Our target was an ArsR family transcriptional regulator from bacteria, and this is its sequence, or perhaps that of one domain: MNIEGLKTEIQQVSLILKSLSNPKRLTALCAMCEGEKSVGELEGIVGISQSALSQHLAKMREDNLVKTRRDAQTIYYSVSHPHVLDMIEYLSELCARNANSKAASPEA
Against it we set a minibinder of 80 residues, which began as: SAASERERIIDQSFQYAIEFKNAPKGQRKALVYRFKDEVGLSNLLPFLFFAALLDDDDDDDDNSLLDSAVKIALEVVDNA

This is the structural model for those sequences.
């Protein structure tokens, strides 16, 4: 492990984490972890206007969190940063542990 | 096993992030040094992730929880 490499990773991850702190961007990123999605598909999942979603997608593309692929008249978005996938997995792991505790309760 | 170790690291990173949020500002650096010793420098990413999730901006914008955690983490790495 390289100390200078770790410092660079921490700085890059800090920028990613600031983007992920927005609930709408996080929801969109989680949806894209299953595979690429069109803007229309993401609009339905995230539940916001197309113009608001497009601004979030543009921000995430500028930050190198997502990439695009054009297929004729449709643009598809997908996650392009491996740390985004790691971070969503960390959250999913924590939530699964808490859900298992509540599910074991008779009153749950 | 590698799966059990990952679960321990995630759990410890979350617990340390909670402690970091709740600690007086002057005690936060010592917490990150303890994280280094108990969990390891290579595992700072999940700690920072959880600090970001716990960051709700109830404090002044000058020193967000994530910004404080990043600053201290870089300092701890630099002194390692």
């Amino acid at each position: 492990m390289n100390i200078e490499g770790l410092k660079t990773e921490i700085q890059q991850v800090s920028l990613i984490l600031k983007s992920l702190s927005n609930p709408k961007r996080l929801t969109a990123l989680c949806a894209m972890c299953e595979g690429e999605k069109s803007v229309g598909e993401l609009e339905g999942i995230v539940g916001i206007s197309q113009s608001a979603l497009s601004q979030h997608l543009a921000k995430m593309r500028e930050d190198n969190l997502v990439k695009t692929r054009r297929d004729a008249q449709t643009i598809y978005y997908s996650v392009s940063h491996p740390h985004v996938l790691d971070m969503i997995e960390y959250l999913s792991e924590l939530c699964a542990r808490n859900a298992n505790s509540k599910a074991a309760s008779p009153e749950a | 096993s590698a799966a059990s170790e990952r679960e321990r690291i995630i759990d410890q990173s979350f617990q340390y992030a909670i402690e970091f949020k709740n600690a007086p500002k002057g005690q936060r650096k010592a917490l990150v040094y303890r994280f280094k010793d108990e969990v390891g420098l290579s595992n700072l990413l999940p700690f920072l992730f959880f600090a970001a999730l716990l960051d709700d901006d109830d404090d002044d914008d000058d020193n967000s929880l994530l910004d404080s955690a990043v600053k201290i983490a870089l300092e701890v790495v630099d002194n390692a």

The site was helical. Near the target's N-terminus, I3, L6, I10, V13 and L17 offered a greasy surface, with K7 and K18 adding positive charge. Further along the chain, M87, Y90, L91 and L94 offered another greasy patch, with E89 and E93 adding negative charge. The binder met these surfaces with three of its helices: the first through R6, I10 and F14, the third through a run from L45 to A52, and the fourth through L66 to D78. An acidic loop joined the third helix to the fourth.

Nothing here was measured. Every structure was computed, and what each sequence change did was inferred from how a structure prediction model rated the interface. Each round put one mutation on the current lead, which at the outset was the starting design.

Round one was R6M, in the binder's first helix. R6 had formed a salt bridge with the target's E89 and lain against Y90. The binder bearing R6M was predicted to stick to the target worse than the current lead. The model gave no pose for M6 that we could trust, so its new contacts stayed unknown. Methionine can't pair with an acid, and the lost charge was a likely reason. R6 stayed.

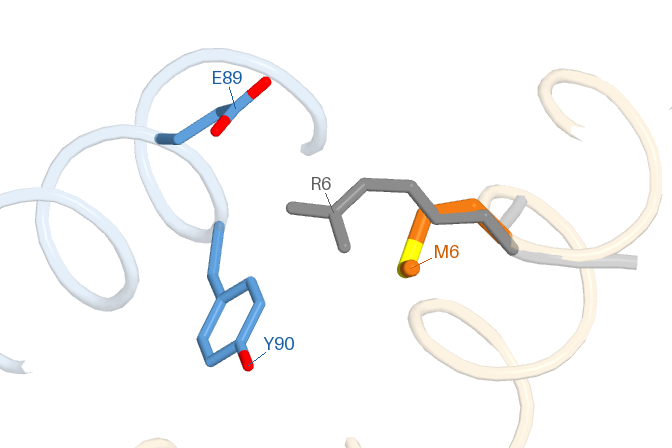
Close-up of R6M laid onto the earlier design's pose, with the old side chain in gray, the new one in orange and the target's E89 and Y90 in blue. Each close-up shows one of several predicted models, with close polar atoms joined by dashes; the description keeps to bonds found in a majority of the models.

Round two was F49A, in the binder's third helix. F49 had been wedged among the target's L17, M87, Y90 and L91. With F49A in place, the target was predicted to be engaged far better than by the current lead. A49 itself made only slight contact with L17, M87 and L91. Elsewhere, the binder's I10 reached L94, F50 reached Y90, and E7 paired with R97, while R6 gave up its salt bridge with E89. Perhaps the large ring had been too bulky, and a smaller side chain let its neighbors settle closer. F49A was carried forward as the current lead.

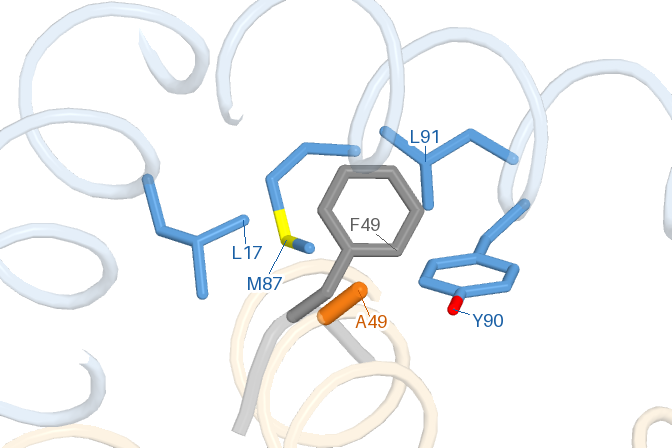
Close-up of F49A, with the target's L17, M87, Y90 and L91.

Round three was F50L, the next residue along. In the current lead, F50 lay against the target's Y90, L91 and L94. The binder bearing F50L was predicted to engage the target far less tightly than the current lead did. Again, the model offered no reliable placement for the new side chain. Leucine is greasy but has no aromatic ring, which may be what this spot missed. F50 stayed.

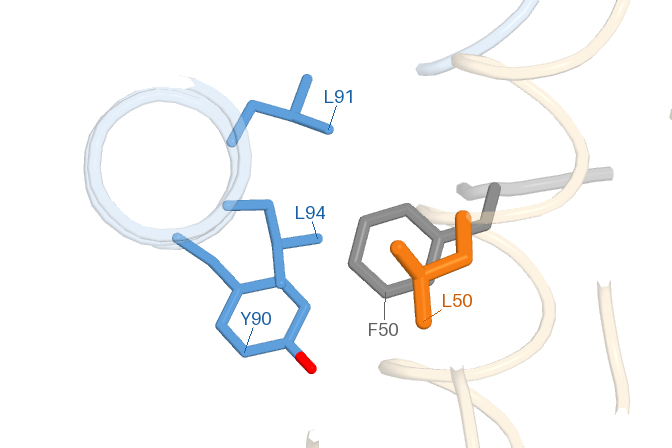
Close-up of F50L, with the target's Y90, L91 and L94.

Round four was L48V, also in the third helix, where L48 had rested on the target's I10. For this variant, the predicted affinity showed a large loss. V48 had no dependable pose, so we couldn't say what it touched. Valine is shorter than leucine and may have filled the space against I10 less well. L48 stayed.

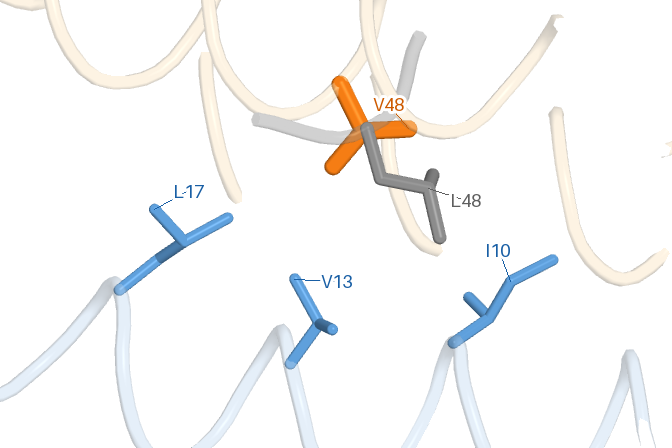
Close-up of L48V, with the target's I10, V13 and L17.

Round five was D78L, near the end of the binder's fourth helix. D78 had lain along the target's K7 and formed a salt bridge with it. If I had to sum up D78L in a word, it'd be worse, and by a wide margin, as far as the prediction goes. The pose of L78 was too uncertain to read. Leucine can't answer a lysine's positive charge, so losing that pairing probably mattered. D78 stayed.

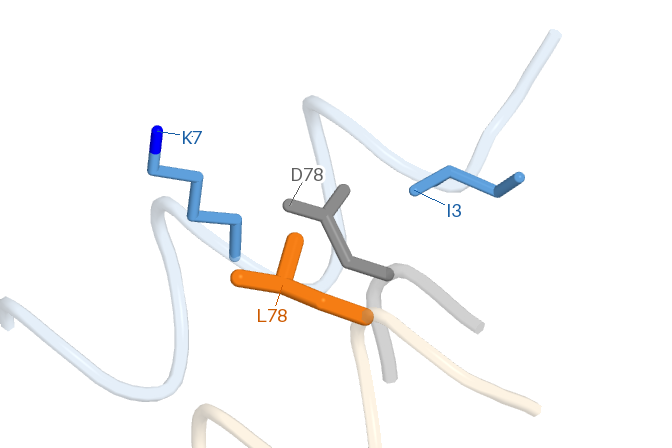
Close-up of D78L, with the target's I3 and K7.

Round six was P46I, in the third helix, where P46 had packed against the target's Y90. The binder bearing P46I was predicted to stick to the target worse than the current lead. I46 only grazed Y90. R6 lost its hold on Y90, and E7 and D11 both lost their salt bridges with R97, while L66 picked up K18. Isoleucine is greasy too, so greasiness alone didn't seem to be enough; its different shape may have suited Y90 less. P46 stayed.

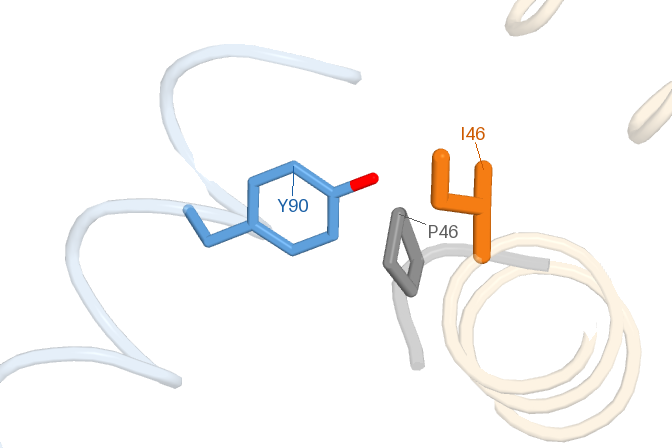
Close-up of P46I, with the target's Y90.

Round seven was F50H, back at the phenylalanine touching Y90, L91 and L94. With F50H in place, the target was predicted to be engaged far worse than by the current lead. No confident position emerged for H50. Histidine keeps a ring, but a smaller and more polar one, probably a poor match for such greasy surroundings. F50 stayed.

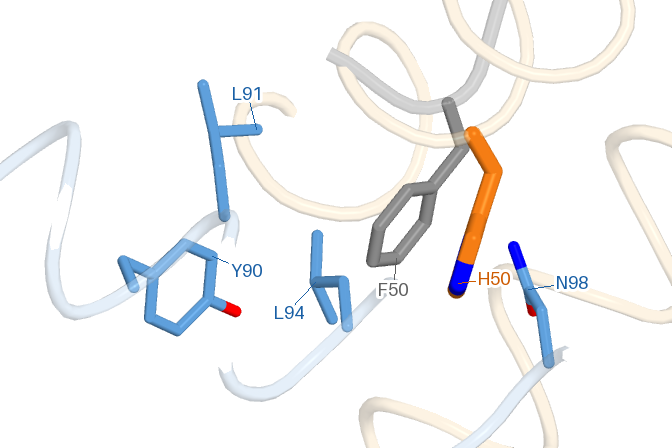
Close-up of F50H, with the target's Y90, L91, L94 and N98.

Round eight was R6Q. By now R6 packed on the target's Y90 and E93 and had its salt bridge with E93. The binder bearing R6Q was predicted to engage the target far less tightly than the current lead did. Q6 held on to no target residue consistently. The binder's L45 moved onto M87 and Y90 and off I10, while E7 lost R97 and F14 lost L94. Glutamine is polar but uncharged, so the missing positive charge again looked like the likely reason. R6 stayed.

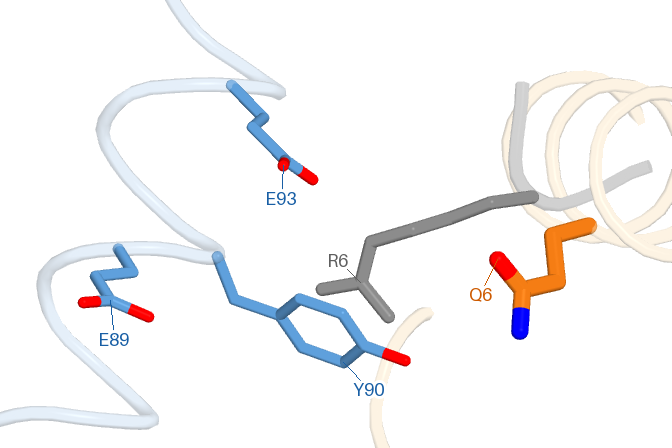
Close-up of R6Q, with the target's E89, Y90 and E93.

Round nine was F50I, at the same phenylalanine with the same three neighbors. For this variant, the predicted affinity showed a large loss. I50 kept L94 but no longer packed on Y90 or L91, and P46 came away from Y90 as well. A few new contacts formed around R97, N98 and C95 on the target, evidently without making up the difference. Isoleucine is greasy but not aromatic, and that may be why it fell short. F50 stayed.

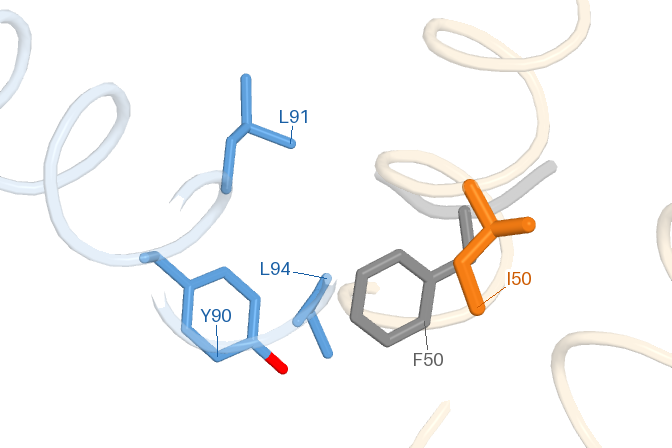
Close-up of F50I, with the target's Y90, L91 and L94.

Round ten was D56L, in the acidic loop after the third helix. D56 had made no lasting contact with the target. If I had to sum up D56L in a word, it'd be better, again by prediction. L56 now packed on the target's S21. Nearby, the binder's D61 formed salt bridges with R25 and K59, and N63 hydrogen-bonded to S21. A greasy side chain probably had more to offer here than an aspartate with no partner. D56L joined F49A in the current lead.

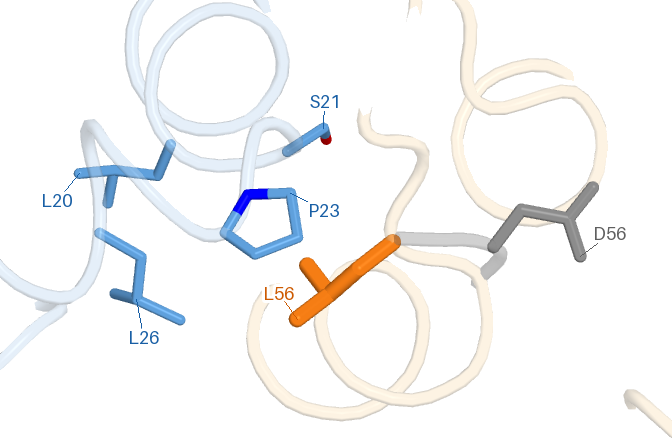
Close-up of D56L, with the old binder laid onto the new pose and the target's L20, S21, P23 and L26.

Round eleven was D57M, one residue along. D57 had touched the target only through a hydrogen bond between its backbone and that of S21. The binder bearing D57M was predicted to stick to the target about as well as the current lead. M57 made no stable contact, D61 lost its salt bridges with R25 and K59, and L66 came off K18. The contacts alone didn't explain why those losses cost so little. With no gain to carry forward, D57 stayed.

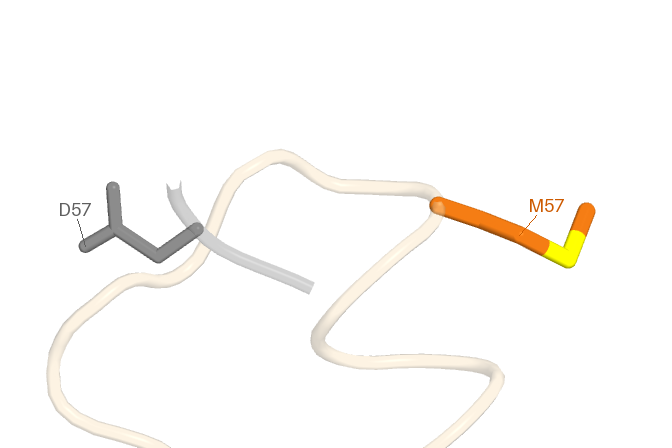
Close-up of D57M, with the old binder laid onto the new pose and no target residue near enough to be drawn.

Round twelve was F50N, once more replacing the phenylalanine against Y90, L91 and L94. With F50N in place, the target was predicted to be engaged far worse than by the current lead. N50 still touched L94, but not Y90 or L91. R6 lost its packing on E93, and F14 lost L94. Asparagine is small and polar, likely a poor stand-in for a large greasy ring. F50 stayed.

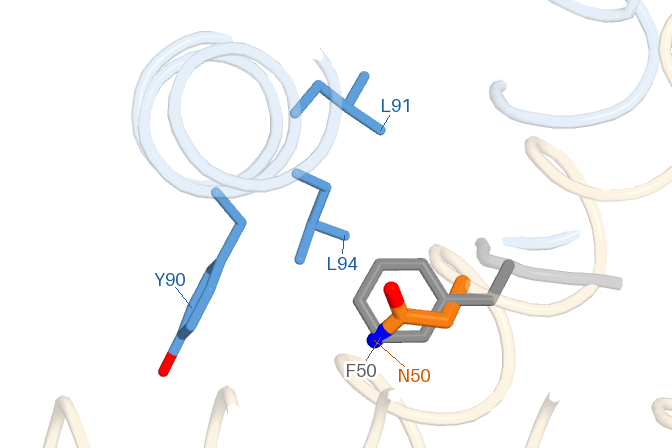
Close-up of F50N, with the target's Y90, L91 and L94.

Round thirteen was L53F, near the end of the third helix, where L53 had packed on the target's L91. The binder bearing L53F was predicted to engage the target more tightly than the current lead did. F53 kept L91 and added L26, though F50 let go of L91. The larger side chain probably covered more greasy surface. L53F was carried forward, joining F49A and D56L.

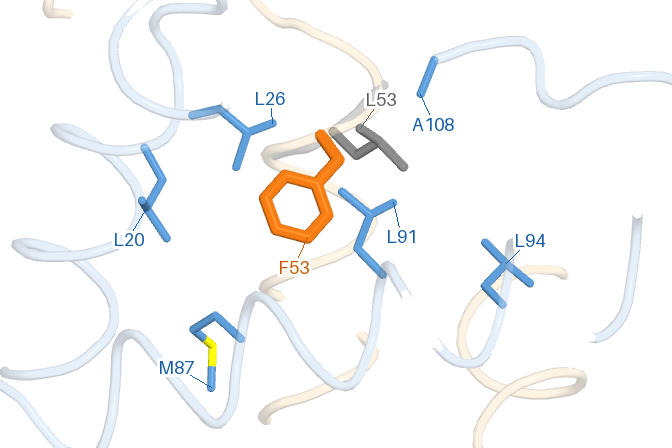
Close-up of L53F, with the target's L20, L26, M87, L91, L94 and A108.

Round fourteen was L54D, right next door. L54 had made no steady contact with the target. For this variant, the predicted affinity showed a large loss. D54 made no steady contact either. Elsewhere, R6 lost E93 altogether and L45 lost E9, while F14, L45 and A49 found new partners in R97, H83 and Y90. Those contacts don't really explain so large a drop. L54 stayed.

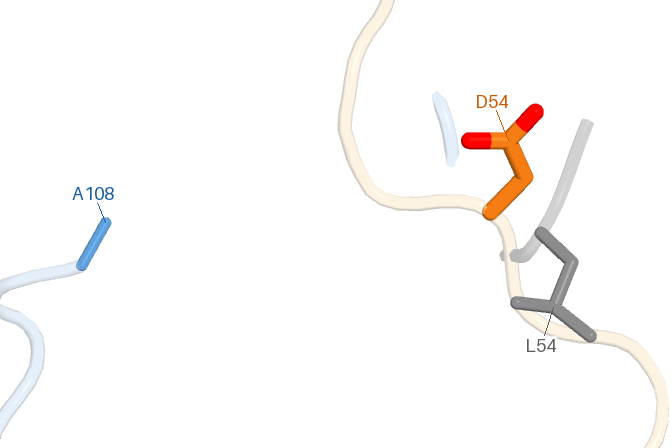
Close-up of L54D, with the target's A108.

Round fifteen was A49Q, at the alanine brought in by F49A, which now packed on the target's L17. If I had to sum up A49Q in a word, it'd be worse, and the predicted drop was large. Yet Q49 touched more of the target than A49 had, reaching L17, M87 and Y90. More contact didn't mean a better prediction, and the likeliest reason was size, since glutamine is much bulkier than alanine. A49 stayed.

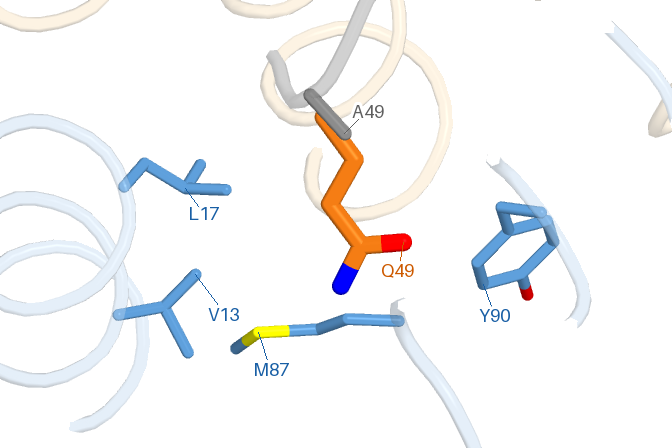
Close-up of A49Q, with the target's V13, L17, M87 and Y90.

Round sixteen was L45Y, at the start of the third helix's contact run, where L45 had packed on the target's E9, I10 and V13. The binder bearing L45Y was predicted to stick to the target worse than the current lead. Y45 gained a hydrogen bond to E9 and kept E9 and V13, but lost I10. L44 took up I10 instead, and V77 lost I3. Tyrosine is bulkier and more polar than leucine, which may have suited this greasy spot less. L45 stayed.

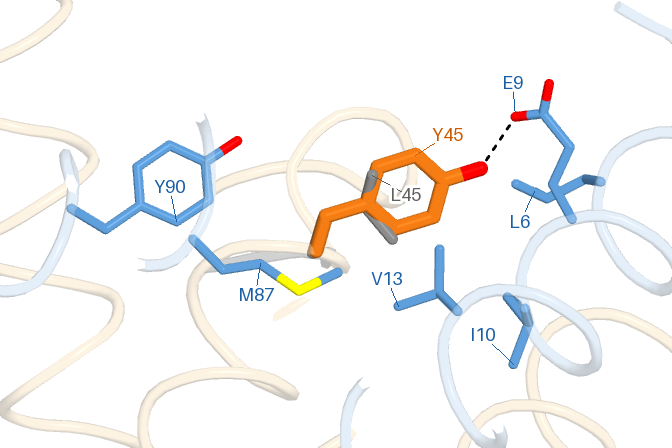
Close-up of L45Y, with the target's L6, E9, I10, V13, M87 and Y90.

That left the design carrying F49A, D56L and L53F as the best of the run, predicted to bind far better than the starting design. Its sequence was: SAASERERIIDQSFQYAIEFKNAPKGQRKALVYRFKDEVGLSNLLPFLAFAAFLDLDDDDDDNSLLDSAVKIALEVVDNA

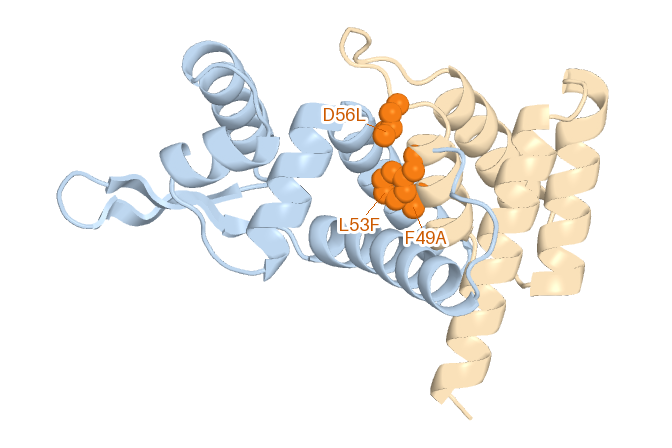
The whole complex, with the target in pale blue, the binder in pale orange and the side chains changed from the start, at 49, 53 and 56, as orange spheres.

So what does this target seem to want from a binder? The predictions favor a third helix that is greasy but carefully sized. Position 50 wants phenylalanine against Y90 and L94: leucine, isoleucine, histidine and asparagine all fell far short. Position 49 wants something small beside L17, since both phenylalanine and glutamine did worse than alanine. Leucine was favored at 48 and 45 and proline at 46, though each faced only one alternative. Toward the helix's end, phenylalanine at 53 did better than leucine, reaching L26 and L91.

Charge matters at the edges. Position 6 wants arginine near E89, Y90 and E93, as neither methionine nor glutamine replaced it. Position 78 wants an acid facing K7, on the strength of one test. In the loop, leucine at 56 was favored beside S21 and L26, while 57 tolerated a change.

What to avoid, then, is bulk at 49, polar or non-aromatic side chains at 50, and the loss of charge at 6 or 78. Be wary of aspartate at 54 too, even though the contacts don't say why. And don't simply count contacts: A49Q gained some and was still predicted to be much worse. Whether any of these designs truly binds remains unknown.